Mutating a nanobody against Helcococcus acylphosphatase

The target is acylphosphatase from Helcococcus: MSFWDLFKNKKAEEIPVFADSPLKAYECIFEGRVQGVGFRYTVFDYANKLNLQGWVKNLDNGNVEAVIQGPDEKVDHLIKMMDQYSFAKIEKLNKKEIAINEEFEGFEIR

The starting binder is a nanobody, numbered sequentially along its chain: QVQLQESGGGLVQAGGSLRLSCAASGSILVILLGGWYRQAPGKEREFVAGISLFGLTYYADSVKGRFTISRDNAKNTVYLQMNSLKPEDTAVYYCAVLGVDGDGGGGGGDGEKEYWGQGTQVTVSS

Structure prediction before any mutation:
Amino acid sequence: MSFWDLFKNKKAEEIPVFADSPLKAYECIFEGRVQGVGFRYTVFDYANKLNLQGWVKNLDNGNVEAVIQGPDEKVDHLIKMMDQYSFAKIEKLNKKEIAINEEFEGFEIR
Amino acid sequence: QVQLQESGGGLVQAGGSLRLSCAASGSILVILLGGWYRQAPGKEREFVAGISLFGLTYYADSVKGRFTISRDNAKNTVYLQMNSLKPEDTAVYYCAVLGVDGDGGGGGGDGEKEYWGQGTQVTVSS
């Protein structure tokens, strides 16, 4: 069991809260230099900071897919922060609204 | 290659304080998560505290309110400030880091790799 398997179920002590926007869910496809640079972990980390739901995974073609669900302002903020992550380079982003999934409980790395 | 250098351990009386440091050097590009585990004689290693890249902090219940984890990204260093120390805090403390390694030595996943320090002894006398 890796160090981070023990860690991923811990609740963060300092989770900020954004207020008051409609709940939305999005499928996002990130293209560019987004694998091998810690991108999935930084999405996971910031999604937990924002209390968002969904998941993120690497695709075989080198892209990263995420489903991100929560208040729309928080989702937009997460994507902005990923664009500013200096060790990755997002060259294209496909963002498509999808139906809310009420069974999500948190945010996970797949 | 990435190296972790732990420092700041030692002998202290109950109620005292120590500050542990864990400096990462070598080919590390970024610390994604940094943290501390501890292992007392005859016990399993247990989580103590962790800090994420974006500043989220995590603590074991046994140390909440007494220990504070922090990081200095310019120095690739993680700190553990330990206050109000108790004899039951006596253990070897291990720094652990999940980092992105620029040397191409990344294992599976997203190029992140797990690194562990050699441990530093903390002894709290009653």
């Amino acid at each position: 069991m890796s160090f981070w398997d023990l860690f991923k179920n811990k609740k963060a002590e300092e989770i900020p809260v954004f207020a008051d926007s409609p709940l939305k869910a999005y499928e996002c496809i990130f293209e560019g230099r987004v694998q091998g640079v810690g991108f999935r972990y930084t999405v996971f980390d910031y999604a937990n900071k924002l209390n968002l739901q969904g998941w993120v995974k690497n695709l075989d073609n080198g892209n990263v897919e995420a489903v991100i669900q929560g208040p729309d302002e928080k989702v937009d903020h997460l994507i902005k922060m990923m664009d500013q992550y200096s060790f990755a380079k997002i060259e294209k982003l496909n963002k498509k609204e999808i139906a809310i999934n009420e069974e999500f409980e948190g945010f996970e790395i797949r | 290659q990435v190296q972790l250098q732990e420092s700041g351990g030692g002998l202290v009386q109950a109620g005292g304080s120590l500050r542990l440091s864990c400096a990462a050097s070598g080919s590390i590009l970024v610390i994604l998560l940094g943290g501390w585990y501890r292992q007392a004689p005859g016990k399993e290693r247990e989580f103590v505290a962790g800090i994420s890249l974006f500043g989220l902090t995590y603590y074991a219940d046994s140390v909440k309110g007494r220990f504070t984890i922090s990081r200095d990204n310019a120095k690739n260093t993680v700190y553990l400030q330990m206050n109000s120390l108790k004899p039951e805090d006596t253990a070897v403390y291990y720094c652990a880091v999940l980092g992105v390694d620029g040397d191409g030595g990344g294992g599976g996943g997203d190029g992140e790799k797990e690194y562990w320090g050699q441990g530093t002894q903390v002894t709290v006398s009653s």

Nothing here is measured in an assay; every structure and every effect on binding is a model's prediction.

1. The mutation V30I lengthens a binder CDR1 side chain that rests against target F87. Is it likely to hurt the interaction? Prediction: No, binding probably stays about the same. I30 still rests on F87, which suggests that either branched hydrophobic residue covers the ring adequately. Binder D110 loses a hydrogen bond to target N58 at no evident cost. The starting design remains the baseline.

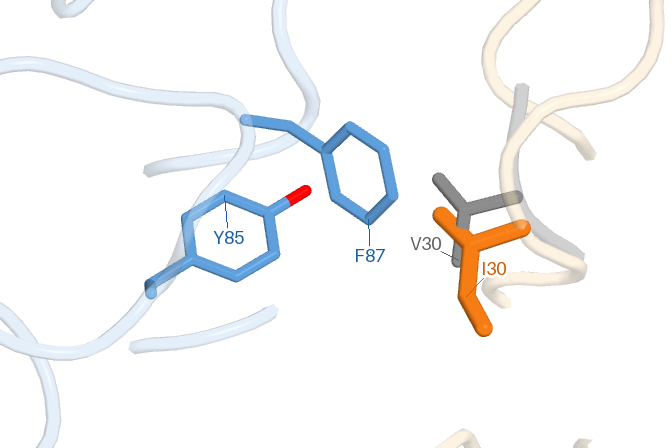
V30I beside target Y85 and F87, with the old side chain gray, the new one orange and target residues blue. Throughout, dashed lines are the polar contacts of just the one model drawn; the description keeps to bonds found in a majority of the models.

2. This candidate combines G55E in CDR2 with G99A in CDR3. Binder G55 only grazes target E14, and G99 has no stable contact. Is binding up, down or flat? Prediction: Flat. Neither new side chain settles on the target, which may be why they are tolerated. Binder L56 slips off target K49, and binder D110 loses its hydrogen bond to the target R40 backbone. Neither mutation is kept.

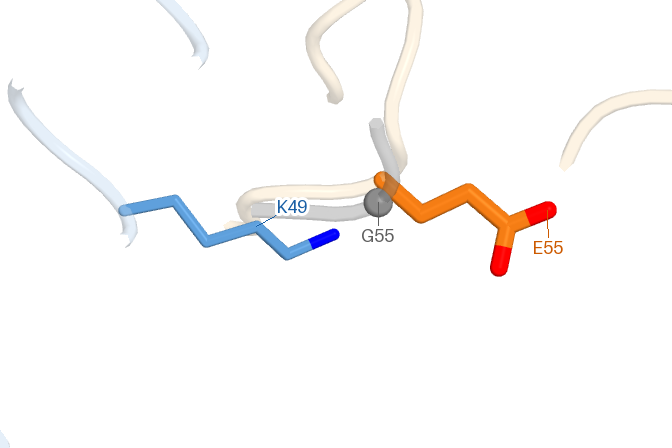
G55E, shown with target K49.

3. Y58Q removes a binder CDR2 ring that lies against target F7, K10, K11 and A12. Does it give better affinity than the baseline? Prediction: No, computed affinity is about equal. Q58 keeps only the contact with F7, so the ring's reach across target K10 to A12 appears dispensable. The baseline keeps Y58.

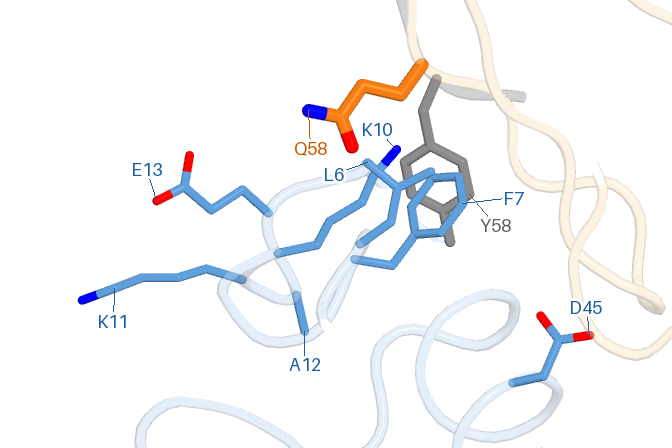
Y58Q, with target F7, K10, K11 and A12 among the residues drawn.

4. L32F and G34R both enlarge CDR1 residues. Binder L32 leans on target Y41, while G34 has no lasting contact. How is the thermodynamic favourability of binding affected? Prediction: It goes down sharply. The binder can no longer be placed reliably, so there are no new contacts to interpret. Crowding near Y41 or a poorly accommodated arginine could be responsible. Both mutations are dropped.

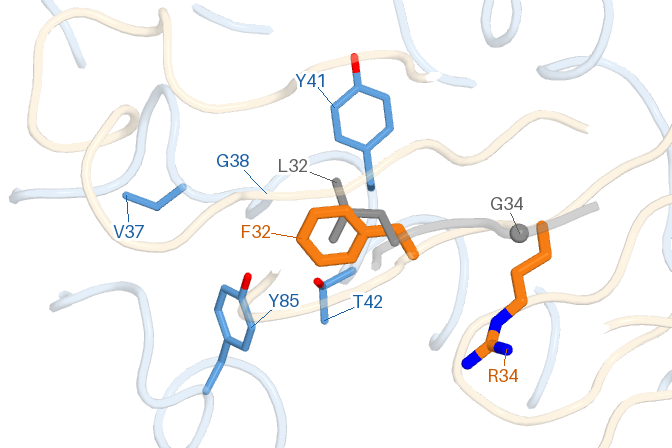
L32F and G34R, with target G38, Y41 and T42.

5. A96I adds bulk at the base of CDR3, where the binder's alanine touches target F3. Is this likely to weaken the interaction? Prediction: No, it is expected to stay much the same. I96 meets the same ring and finds no further partner, so the site seems to accept a larger side chain without rewarding it. The baseline is unchanged.

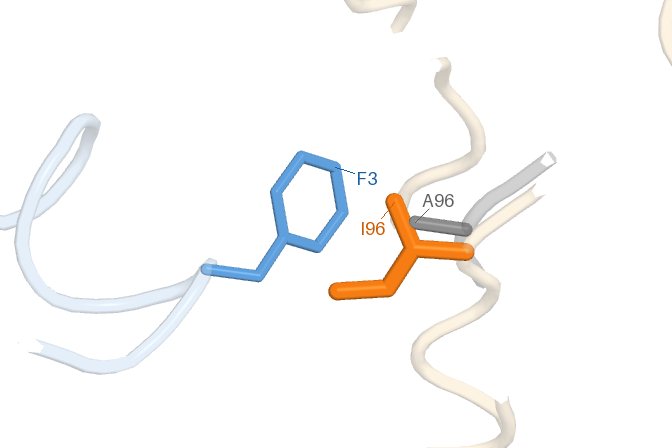
A96I next to target F3.

6. L98F makes an aromatic residue of a binder CDR3 leucine that sits against target W4. Does binding go up, go down or stay flat? Prediction: Up. F98 trades W4 for target F3 and Y41, and its broad ring plausibly fits this aromatic cluster better. The loop's contacts also change: binder E112 engages target G36 and G38, while binder D110 gives up its backbone hydrogen bonds to target V37 and G38. This candidate becomes the baseline.

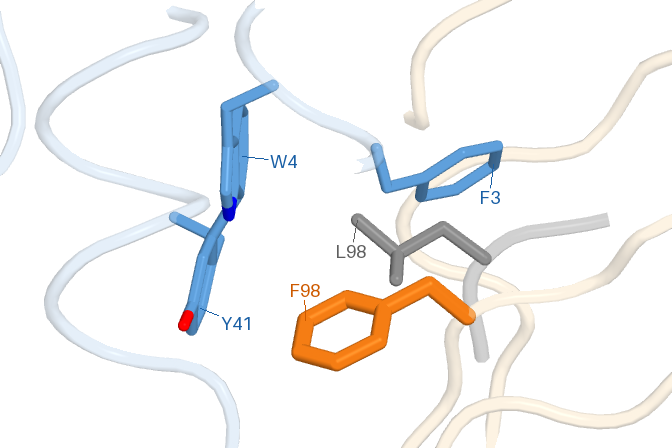
L98F among target F3, W4 and Y41.

7. Y58R puts a positive charge in CDR2, where the binder's tyrosine now contacts target F7 and K10. Does affinity improve on the baseline? Prediction: No, modelled affinity is about equal. R58 lies along target L6 and F7 and hydrogen-bonds to the L6 backbone, apparently an even exchange for the ring's contacts. The mutation is not carried forward.

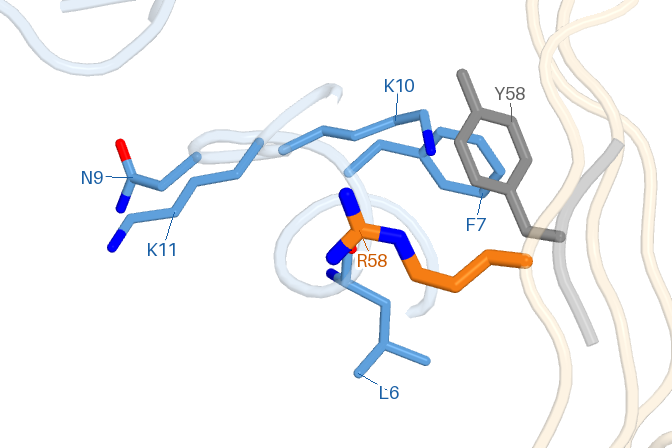
Y58R with target L6, F7, N9, K10 and K11.

8. E112L removes a charge from CDR3. Binder E112 touches target G36, G38 and Y41, hydrogen-bonds to the G38 backbone and forms a salt bridge with R40. What happens to the favourability of binding? Prediction: It falls steeply. L112 retains only Y41, and binder L53 loses its backbone hydrogen bond to target D45. The likely cause is that leucine can replace neither the carboxylate's hydrogen bond nor its charge pairing. E112 stays.

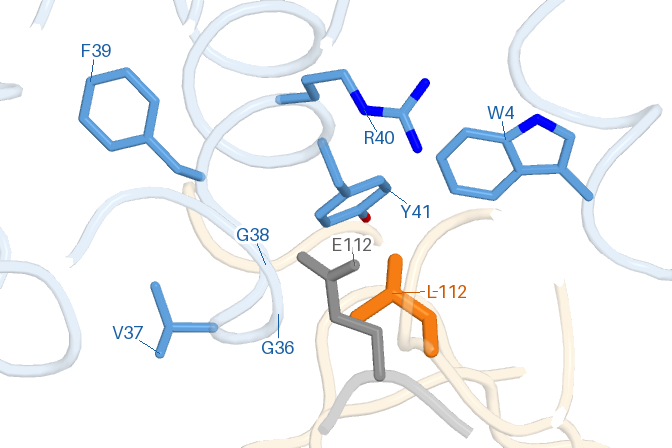
E112L beside target W4 and the stretch from G36 to Y41.

9. This candidate pairs L33W in CDR1 with V100Q in CDR3. Binder L33 contacts target F3 and F7, and binder V100 contacts target V37. Is the pair likely to hurt the interaction? Prediction: Yes, severely. No dependable bound arrangement emerges. Tryptophan may be too large for its site, or glutamine too polar for V37, but the effects cannot be separated. The baseline stands.

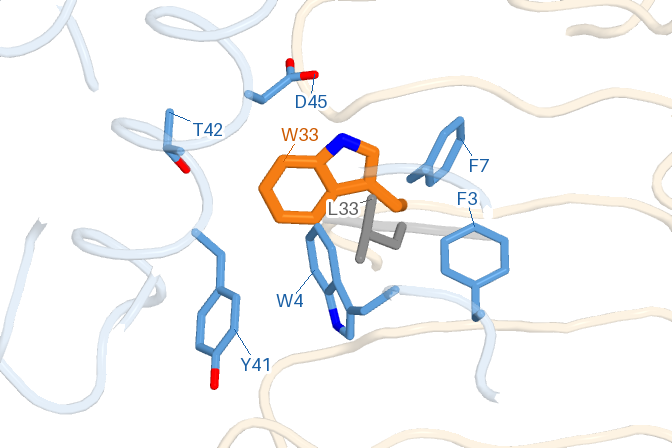
L33W, with target F3, W4, F7 and Y41.

10. G109T adds a side chain to a binder CDR3 glycine that brushes target Q35, G36 and N58. Is binding up, down or flat? Prediction: Down. T109 only skims target R40 and N58. Binder E112 loses target G36, and the backbones of binder L53 and F54 lose hydrogen bonds to target D45 and K49, respectively. A branched residue may restrict a loop shape that glycine allows. G109 is retained.

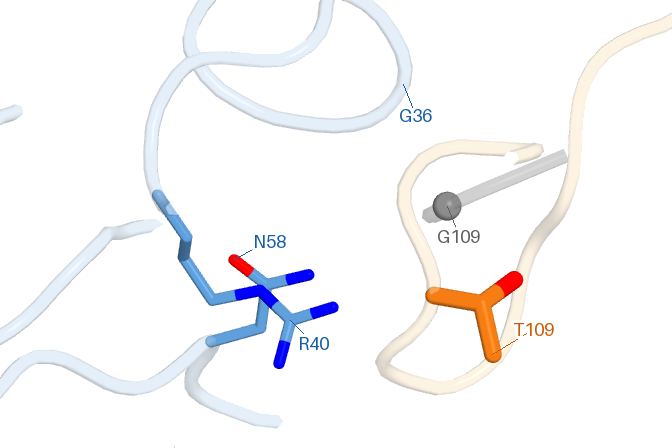
G109T near target G36, R40 and N58.

11. E112F places a ring where the binder's glutamate pairs with target R40, bonds to the G38 backbone and touches G36 and Y41. Does it give better affinity than the baseline? Prediction: No, expected affinity is far poorer, and the binder's placement becomes uncertain. Taken with E112L, this suggests that hydrophobic bulk cannot stand in for the polar interactions here. The candidate is set aside.

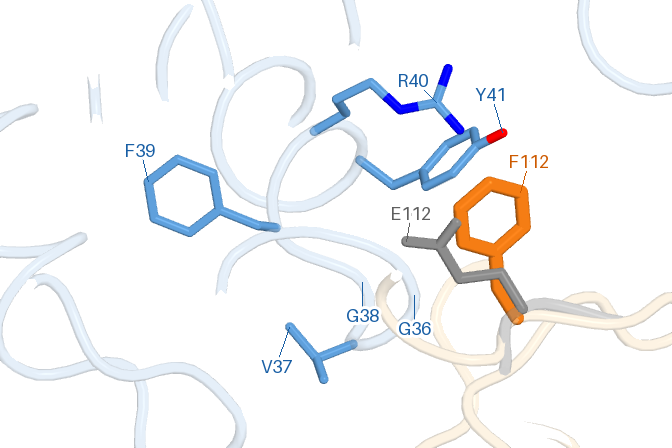
E112F laid onto the earlier design's pose, with target G36 to Y41.

12. G35K in CDR1 arrives with L56N in CDR2. Binder G35 has no stable contact, and L56 rests on target N48 and K49. How is the thermodynamic favourability of binding affected? Prediction: It goes up. N56 keeps K49 and hydrogen-bonds to the side chain and backbone of target D45, while K35 finds no steady partner. The binder shifts, taking its L29 and V30 off target F87 and bringing its L53 onto target F3 and L6. The bonds to D45 are a plausible explanation, though neither mutation is tested alone. Both enter the baseline.

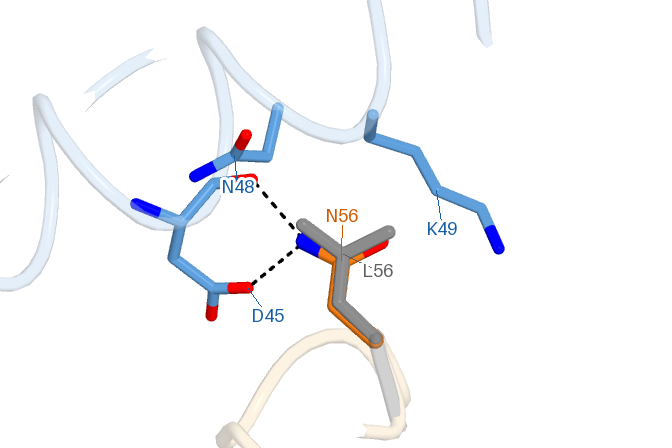
L56N with target D45, N48 and K49, the old binder laid onto the new pose.

13. This candidate carries L33F and G55E. In the current baseline, binder L33 has no firm hold on the target, and G55 lightly touches target D45. Are the mutations likely to harm binding? Prediction: Yes, they probably do. F33 finds no lasting contact, E55 hardly reaches target K49, and binder Y58 loses target F44. Placing an acid near D45 might be costly in this pose, but the contacts do not settle the cause. Neither is kept.

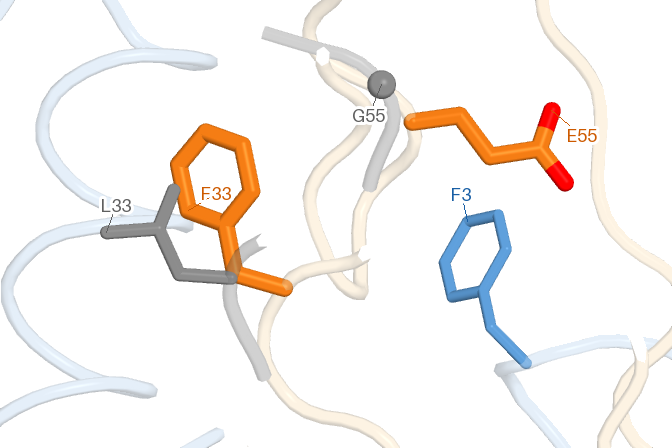
G55E and L33F, shown with target F3.

14. S52R replaces a small binder CDR2 residue that touches and hydrogen-bonds to target D45. Does binding rise, fall or hold level? Prediction: It falls. R52 forms a salt bridge with D45 and contacts target F44, yet the binder moves and its L53 leaves target F3 and L6. Making room for the long side chain probably costs more than the charge pair returns. The baseline keeps S52.

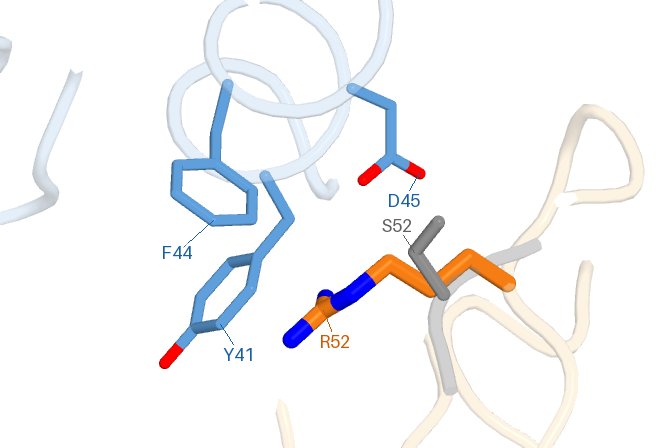
S52R with target Y41, F44 and D45.

15. L32K introduces a charge where the binder's CDR1 leucine lies against target Y41. Is affinity better than the baseline's? Prediction: No, computed affinity is much poorer, with no reliable placement on the target. As the only mutation, it shows that position 32 is sensitive in its own right, presumably because a charged amine is costly to bury in a nonpolar contact. L32 stays.

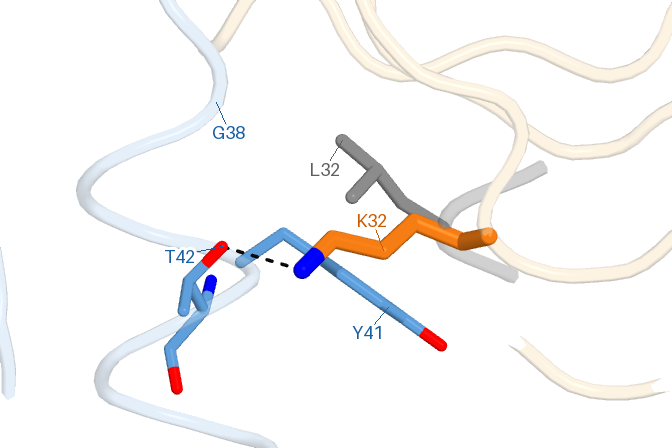
L32K beside target G38, Y41 and T42.

16. G55I and F98K alter CDR2 and CDR3. Binder G55 grazes target D45, and binder F98 sits against target Y41. How does the favourability of binding respond? Prediction: It drops greatly. In a shifted pose, the I55 backbone hydrogen-bonds to target K49, but K98 holds no stable contact. Losing the aromatic packing is a likely cause, consistent with L98F, although I55 may contribute. Both are discarded.

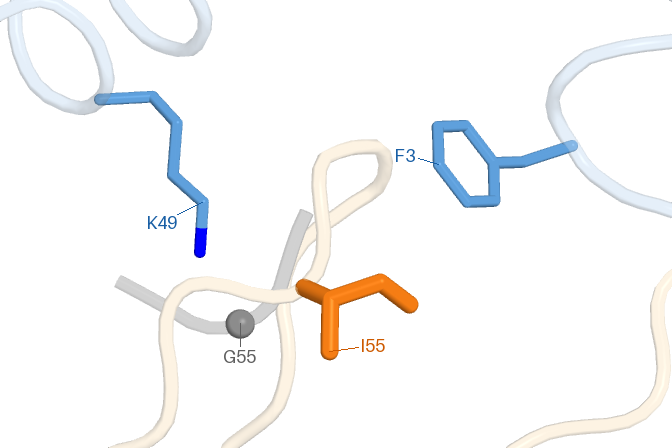
G55I, shown with target F3 and K49.

17. This candidate combines L33F in CDR1 with Y58R in CDR2. Binder L33 lacks a steady partner, and Y58 now rests on target F44. Is the pair likely to hurt the interaction? Prediction: No, it should help. The binder repositions, and F33 nestles among target F3, W4, F7, Y41, F44 and D45. R58 hydrogen-bonds to target N9 and the backbones of L6 and F7, while binder L29 and V30 return to target F87. Neither mutation helps in its earlier setting (candidates 7 and 13), so the benefit may depend on their combination in this baseline. Both are carried forward.

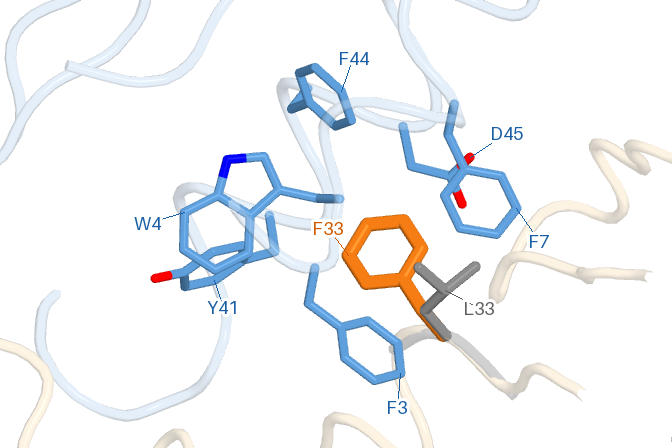
L33F with target F3, W4, F7, Y41, F44 and D45, the old binder laid onto the new pose.

18. G50W and S52F bring large rings into CDR2. Binder G50 just brushes target F7, while S52 contacts that ring and hydrogen-bonds to target D45. Is binding up, down or flat? Prediction: Far down. W50 has no steady contact, and F52 only grazes target F44 and D45. The pose changes, pulling binder F33 away from target F3, W4 and F7, which suggests that the added bulk disrupts the aromatic cluster. The baseline is unchanged.

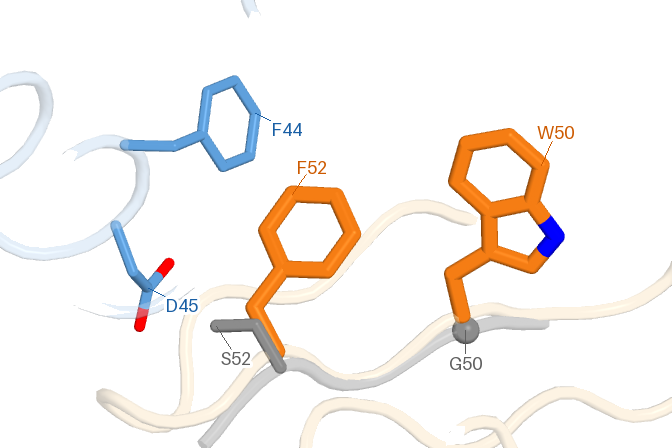
S52F and G50W with target F44 and D45, the old binder laid onto the new pose.

19. L32D and G109D add acids to CDR1 and CDR3. Binder L32 presses against target G38 and Y41, and binder G109 lightly touches target G36. Does affinity exceed the baseline's? Prediction: No, modelled affinity is far poorer, and no trustworthy pose is found. Burying a charge at 32 or losing flexibility at 109 could each contribute, since both positions are also sensitive to single mutations. Neither is adopted.

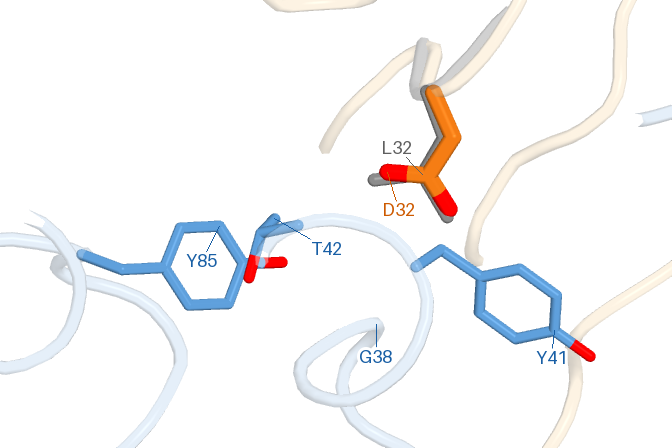
L32D laid onto the earlier design's pose, with target G38, Y41, T42 and Y85.

The best design is candidate 17, which carries L33F, G35K, L56N, Y58R and L98F and is predicted to bind far better than the starting nanobody.

Its sequence is: QVQLQESGGGLVQAGGSLRLSCAASGSILVILFGKWYRQAPGKEREFVAGISLFGNTRYADSVKGRFTISRDNAKNTVYLQMNSLKPEDTAVYYCAVFGVDGDGGGGGGDGEKEYWGQGTQVTVSS

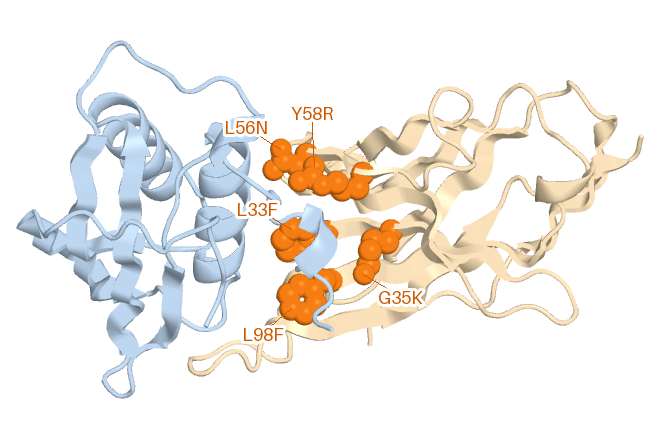
The whole final complex, with the target pale blue, the binder pale orange and the side chains that differ from the start as orange spheres.

The predictions favor a binder that fills the target's aromatic cluster of F3, W4, F7 and Y41. Phenylalanines at binder positions 33 and 98 do this, though F33 depends on its setting, and leucine at 32 covers Y41. Hydrophobic binder residues complete the packing: L29 and V30 on target F87, F54 on target Y46 and M82, and V100 on target V37.

They also favor polar anchors. Binder E112 supplies a carboxylate for target R40 and the nearby backbone. Compact hydrogen-bonding residues at binder 52 and 56, together with the backbone of 53 and 54, hold target D45. In the final pose, binder K35 and R58 bond to the backbone near the target's N terminus, although neither shows a benefit alone.

The predictions argue against a charge at binder position 32, a hydrophobic residue at 112, bulk at 52 and replacing the glycine at 109. Lysine at 98, arginine at 34 and tryptophan at 33 or 50 are suspect too, but are seen only alongside other mutations. Extra hydrophobic bulk at 30 or 96 is tolerated without any predicted gain.